Biochemist: The target is a dinitrogenase iron-molybdenum cofactor biosynthesis domain-containing protein.

Target sequence: MKITIPMNEQKLESGVCPSFGRAPYFLLYDTNTNESKWTANNAAESSGGAGIAAAQLLADSGANTLITPRCGENAEKVLNGANIKVYRSVDRTAKENIDALIEGKLQLLSEFHAGFHGHGG

Starting minibinder: SLREELYDILEEAFDVVENAYLGGIKNIKSDEFRKKVIRFLGYVEKALKEPEVRDDPNVRKLFEIAKRELEDVLRKLNQ

In silico complex, binder last:
């Protein structure tokens, strides 16, 4: 499993960045090798299109899983089209979120979005 | 939580900006969209006063970017 996470800092012990498209970095974590790669998010500087551009960068990265607190509708369409599963992060470190995902404790963001979107609450 | 509400505002603000540029601002000029831009600009301005945003340089920077971009969209909608 190749997990990607938006990050403000290049440390597994740091929290998840609250903005998917504007995060300065993406973590790419391979659960098979336990290797971490860090990439600068060139999309973060895009005027008005950072979410879609970030989603395209992730589609090209080989990631199959995203952990993020939120993701815009346009970016979500790109990620879904690339078969990237999107999970809602918890307010913990990147490492804790990775462990929670492996343990099956995170929710798909689409399931959370559908409930929130449909009844305002 | 207040933190989750603030992060929801941030992501929705960026989504509003993105939708303006995807549709071309001239093509989506509507009173409803302009009101939405104004509403989220207000939410972002209020969020910048919250200690959780104001006092965290990384989070504050994100909200400041959102504010500038919403202001930019609003100016273009008014042209």
């Amino acid at each position: 499993m190749k997990i990607t996470i938006p990050m403000n800092e290049q440390k597994l012990e740091s929290g998840v960045c609250p903005s998917f498209g504007r995060a300065p970095y993406f973590l790419l974590y391979d659960t098979n090798t336990n290797e971490s790669k860090w990439t600068a998010n060139n999309a973060a500087e895009s005027s008005g299109g950072a979410g879609i551009a970030a989603a395209q960068l992730l589609a090209d990265s080989g990631a199959n899983t995203l952990i993020t607190p939120r993701c815009g509708e346009n970016a979500e369409k790109v990620l879904n089209g690339a078969n990237i599963k999107v999970y809602r992060s918890v307010d913990r470190t990147a490492k804790e979120n990775i462990d929670a995902l492996i343990e099956g404790k995170l929710q798909l963001l689409s399931e959370f979005h559908a409930g929130f979107h449909g009844h305002g609450g | 939580s207040l933190r989750e509400e603030l992060y929801d505002i941030l992501e929705e603000a960026f989504d509003v900006v993105e939708n303006a540029y995807l549709g071309g601002i001239k093509n989506i000029k509507s009173d409803e969209f302009r009101k939405k831009v104004i509403r989220f600009l207000g939410y972002v301005e209020k969020a910048l006063k919250e200690p959780e945003v104001r006092d965290d340089p990384n989070v504050r920077k994100l909200f400041e970017i959102a504010k500038r971009e919403l202001e930019d969209v609003l100016r273009k909608l008014n042209q």

Structural biologist: Every structure here is a computed model of the two proteins together, and every binding outcome is a prediction drawn from those models, with nothing measured.

Biochemist: What do N58F and I65E, both in the binder's helix 4, do?

Structural biologist: Predicted binding is about the same. F58 rests against target N8, as the asparagine does. Binder I65 only grazes target R22, whereas E65 forms a salt bridge with it. Elsewhere, binder D15 gains a hydrogen bond to target E73's backbone, but binder L62 loses contact with R22. Gains and losses may cancel, and the starting design stays the parent.

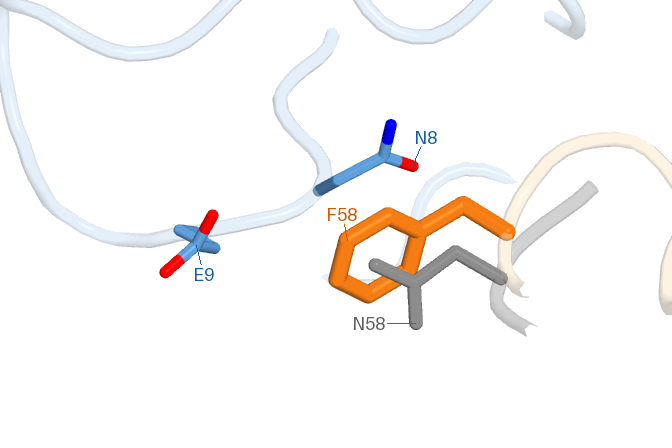
N58F is shown with the old side chain in gray, the new one in orange, and target N8 and E9 in blue. Throughout, dashed lines are the polar contacts of just the one model drawn; a bond that most other predictions lack is treated as absent in the text.

Biochemist: What about E18V, in helix 1, with N58Q?

Structural biologist: Predicted binding is much weaker. In the parent, binder E18 lies against target G48, G49 and I52, and hydrogen-bonds to N74 and the backbone of G51 and I52. A valine side chain cannot make those bonds, which is a plausible cause. However, the variant has no reliable bound model, and N58Q could contribute.

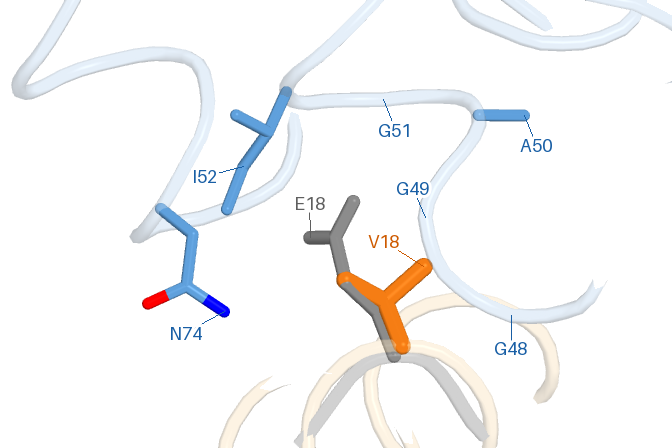
E18V is overlaid on the parent's pose, beside target G48 to I52 and N74.

Biochemist: And G23A, further along helix 1?

Structural biologist: It is predicted to be harmless, with no gain. Alanine generally suits a helix better than glycine, but neither keeps a consistent contact with the target here. The parent is unchanged.

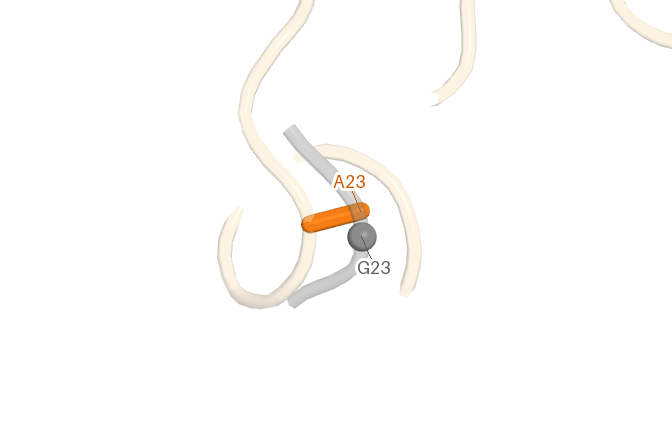
G23A is shown with no target residue near enough to draw.

Biochemist: How does E11W with F14N fare?

Structural biologist: Predicted binding hardly moves, so neither is kept. Binder E11 touches target R70 and C71 and hydrogen-bonds to the G72 backbone. Tryptophan covers all three and bonds to the C71 backbone instead. Binder F14 leans on target R22, while the smaller N14 just brushes S19. Contacts added elsewhere, including a salt bridge from binder E4 to target R70, bring no net benefit.

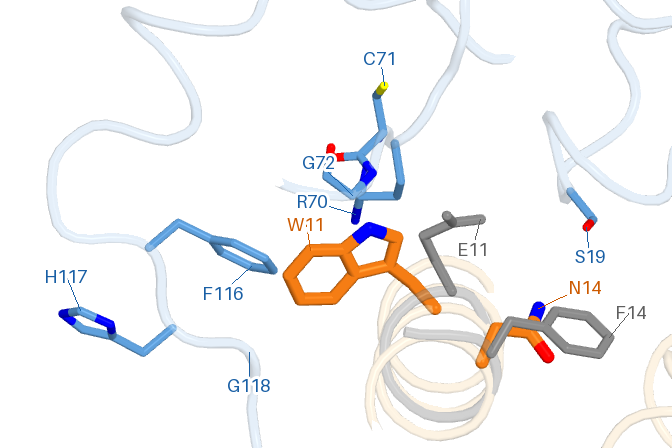
E11W and F14N appear with target residues including S19, R70, C71 and G72.

Biochemist: The next step pairs E18D with Y21Q. What happens?

Structural biologist: The pair is predicted to be neutral, and the parent stays. Binder D18 is shorter than glutamate and gives up target I52 and N74, but it hydrogen-bonds to the G49 and G51 backbone and forms a salt bridge with R22. Binder Q21 keeps the tyrosine's contact with target G48 and adds G49. Either acid at position 18 seems able to engage this glycine-rich stretch.

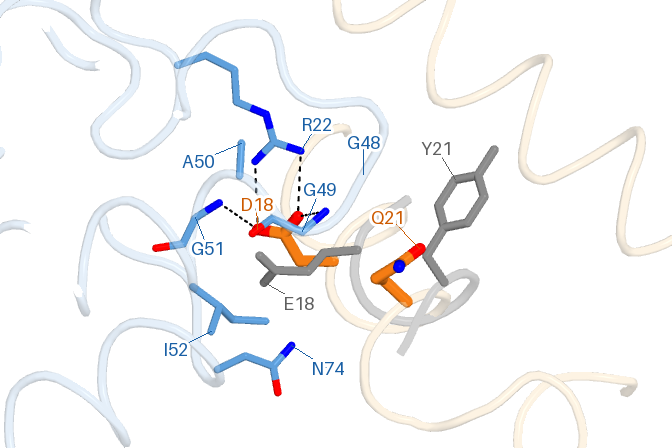
E18D and Y21Q are shown with target R22, G48 to I52, and N74.

Biochemist: What comes of putting E4R and L22R into helix 1?

Structural biologist: They are predicted to be harmful. Binder E4 forms a salt bridge with target R88, and binder L22 sits against target I52. The arginines would reverse the charge at one site and add charge at a hydrophobic contact at the other. Either could hurt, but the variant's placement is too uncertain to tell.

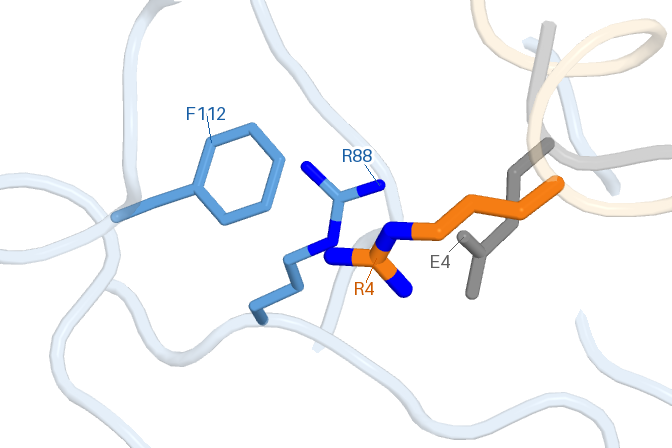
E4R is shown near target R88 and F112.

Biochemist: And E18S combined with I65E?

Structural biologist: Predicted binding is weaker, and no dependable pose emerges. Serine is uncharged and probably too short to reproduce binder E18's bonds to target G51, I52 and N74. Since I65E is tolerated alongside N58F, suspicion falls on E18S, though this step doesn't isolate it.

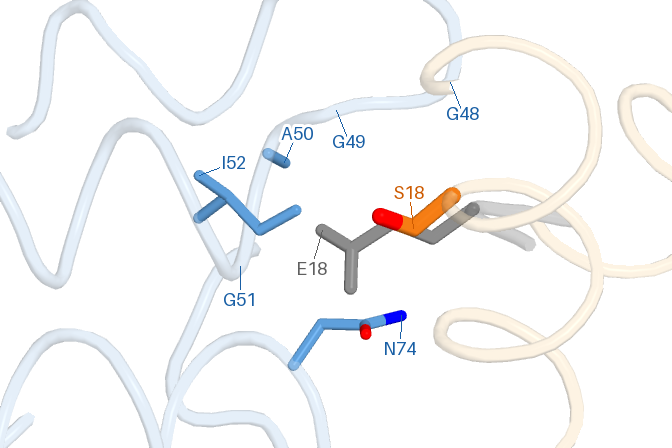
E18S appears beside target G48 to I52 and N74.

Biochemist: What do R3N and E18Y give?

Structural biologist: Much weaker predicted binding. R3N removes the charge behind the binder's salt bridge with target D91, and E18Y puts a bulky ring where a carboxylate meets the target backbone. Both may matter, as the model cannot place this variant with confidence.

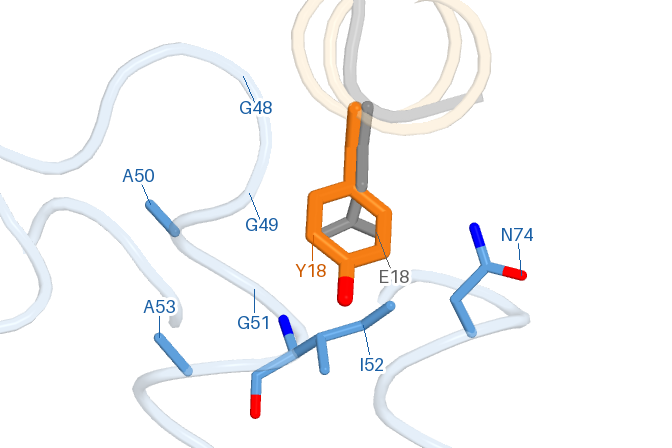
E18Y is laid onto the parent's pose, with target G48 to A53 and N74.

Biochemist: How about F14Y with E18N?

Structural biologist: This step is predicted to be very harmful, leaving the bound arrangement unresolved. F14Y adds a hydroxyl to the ring that meets target R22. Asparagine at binder position 18 is about the size of the tolerated aspartate but uncharged, which suggests that the charge matters, although the accompanying mutations differ.

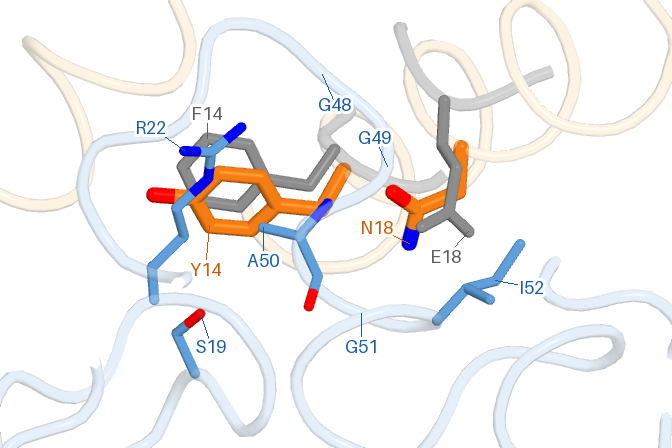
E18N and F14Y are shown with target S19, R22 and G48 to I52.

Biochemist: What does F14Q do alone?

Structural biologist: It leaves predicted binding about level and isn't adopted. Binder Q14 trades the ring's contact with target R22 for a hydrogen bond to S19. Meanwhile, binder I65 settles against R22, and binder E69 bonds to target G48's backbone. The aromatic ring appears dispensable.

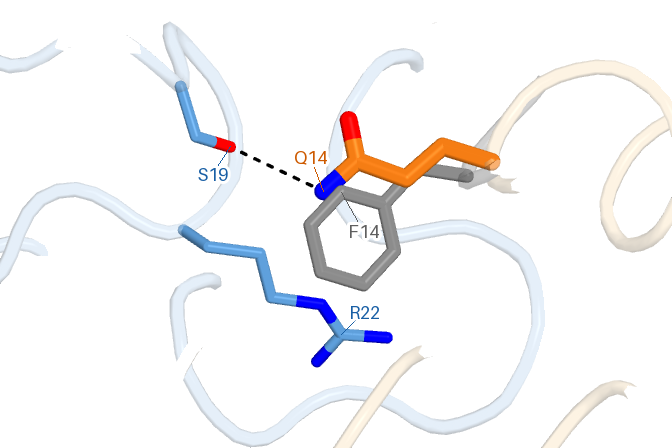
F14Q is shown beside target S19 and R22.

Biochemist: What about Y7E in helix 1 with N58H in helix 4?

Structural biologist: Predicted binding is stronger, and this becomes the parent. Binder Y7 rests on target P18, whereas E7 lies against P69 and forms a salt bridge with R88. Binder H58 retains the contact with target N8. An acid near an arginine makes chemical sense, but the mutations arrive together, so neither can take the credit.

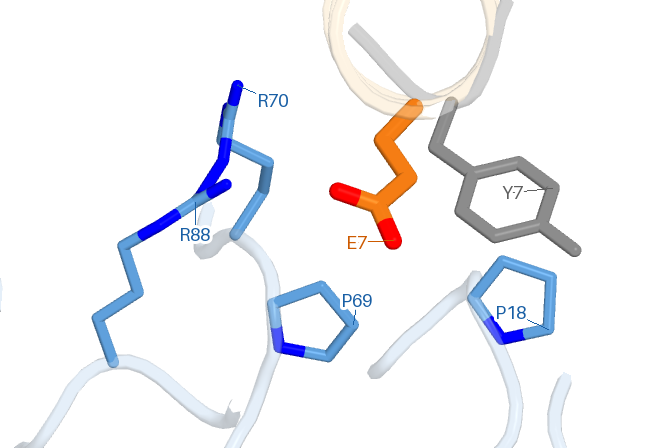
Y7E appears with target P18, P69, R70 and R88.

Biochemist: On that parent, what is the effect of D31E in helix 2?

Structural biologist: Essentially none on predicted binding, so it is dropped. Neither acid has a lasting contact with the target. The salt bridge from binder E7 to target R88 disappears in this model, hinting that it isn't essential.

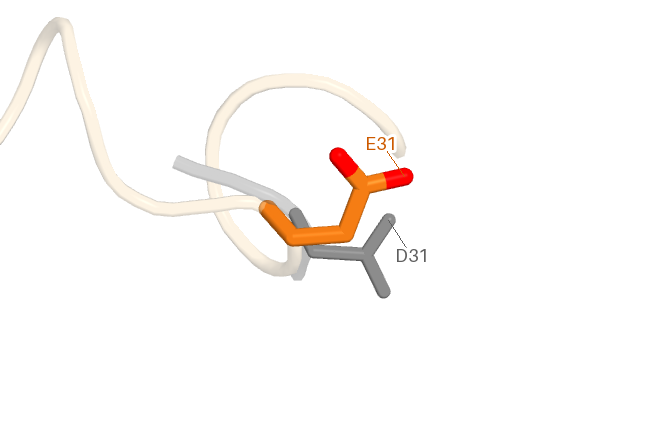
D31E is shown without target residues, as none lies close enough.

Biochemist: And E11Q together with L62W?

Structural biologist: Predicted binding becomes much weaker. Binder E11 loses its charge beside target R70, C71 and G72. Binder L62, in helix 4, fits against target P18, S19 and R22, where tryptophan may be too large. Position 11 tolerates an uncharged residue in the E11W step, so crowding at 62 is a reasonable guess, with no trustworthy pose to confirm it.

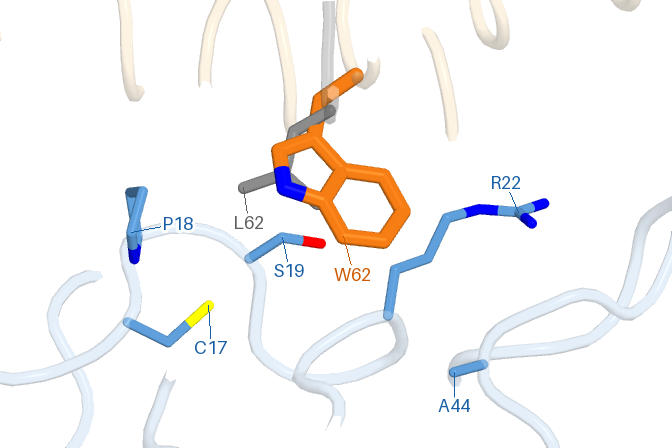
L62W is shown among target C17, P18, S19, R22 and A44.

Biochemist: How do E18I and L62M turn out?

Structural biologist: They are predicted to be very harmful. Isoleucine cannot replace binder E18's hydrogen bonds to target G51, I52 and N74. Methionine is a milder change from leucine, but its share is unknown, and the variant's position on the target is uncertain.

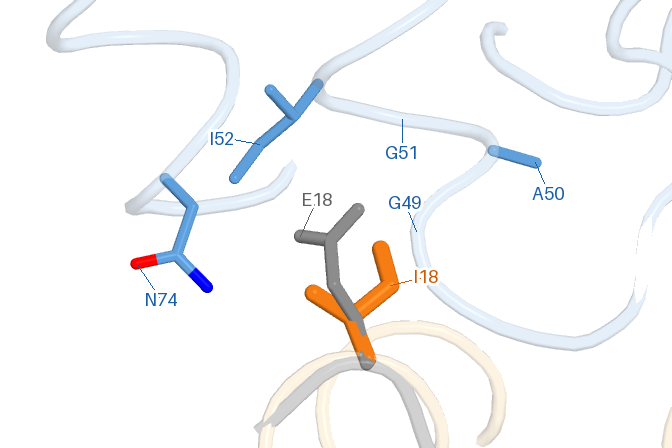
E18I is superimposed on the parent's pose near target G49 to I52 and N74.

Biochemist: What about E18F by itself?

Structural biologist: Predicted binding is much weaker, and here the loss belongs to binder position 18 alone. There is no convincing bound model, but phenylalanine presumably crowds target G49 and I52 while leaving N74 and the nearby backbone without their hydrogen-bond partner.

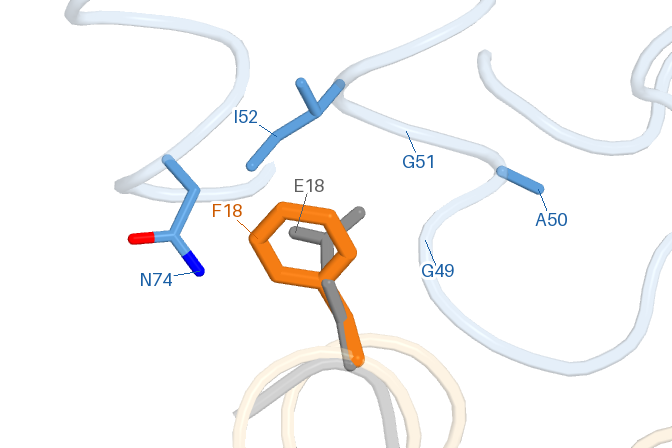
E18F is placed on the parent's pose beside target G49 to I52 and N74.

Biochemist: What happens with F14D?

Structural biologist: Predicted binding is much stronger, and the mutation is kept. Where binder F14 simply lies against target R22, D14 forms a salt bridge with it, touches G49, and hydrogen-bonds to the backbone of A50 and G51. Binder R3 and E7 also gain contact with target P18, and binder V17 with target G48, while binder D15 no longer sits close to the like-charged target E73. Asparagine and glutamine bring no gain at 14 in earlier steps, so the likely advantage is a carboxylate that satisfies both the arginine and the backbone NH groups.

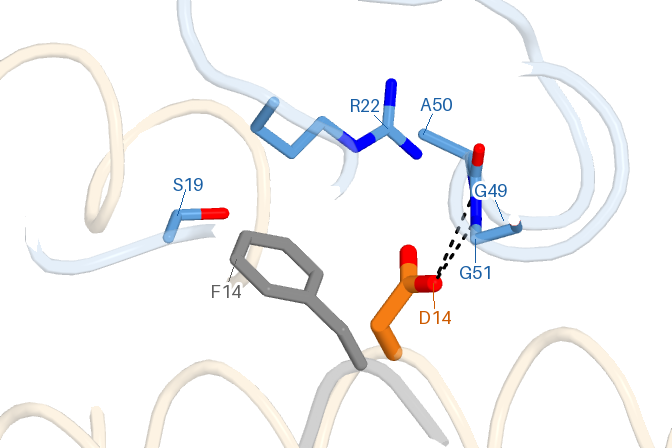
F14D is shown with target S19, R22, G49, A50 and G51.

Biochemist: And H58E on this parent?

Structural biologist: It is predicted to be harmful, so histidine stays. Binder H58 contacts target N8 and E9. Glutamate still reaches N8 but brings a negative charge close to E9, and repulsion probably explains the loss.

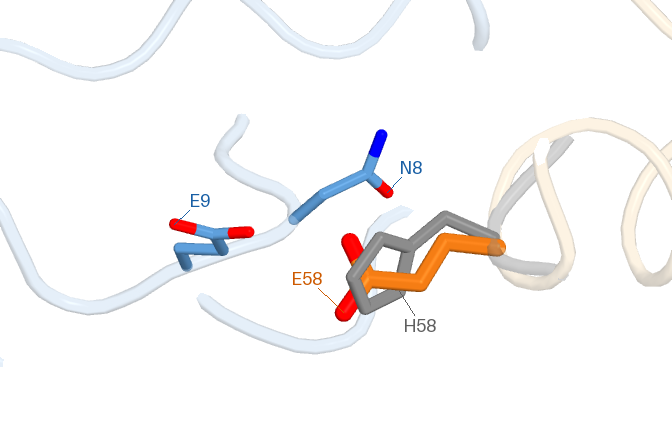
H58E appears beside target N8 and E9.

Biochemist: Which design comes out best overall?

Structural biologist: The one carrying Y7E, F14D and N58H. Its predicted binding is much stronger than the starting design's, and its interface is modeled with confidence.

Its sequence is: SLREELEDILEEADDVVENAYLGGIKNIKSDEFRKKVIRFLGYVEKALKEPEVRDDPHVRKLFEIAKRELEDVLRKLNQ

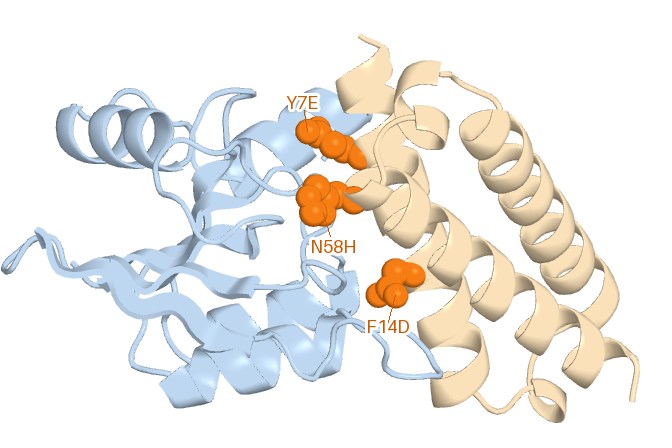
The whole final complex shows the target in pale blue and the binder in pale orange, with the Y7E, F14D and N58H side chains as orange spheres.

Biochemist: So what does this target want from a binder?

Structural biologist: Above all, the predictions favor acids at binder positions 14 and 18, a helical turn apart, facing the target's backbone from G49 to I52. Aspartate at 14 also pairs with target R22, and glutamate at 18 reaches target N74. Aspartate is tolerated at 18, but every variant with an uncharged residue there has weaker predicted binding.

Around that center, the best model pairs binder R3, E4 and D8 with target D91, R88 and R70, respectively. Binder E7 lies against target P18 and P69, and binder E11 against target R70 to G72. In the binder's helix 4, hydrophobic L62 and I65 and acidic E69 gather around target R22, while H58, favored together with E7, meets target N8 and E9.

The predictions argue against removing the acid at binder position 18 or adding one at 58. Less certainly, since the evidence comes from paired mutations, they disfavor tryptophan at 62 and arginines at 4 and 22.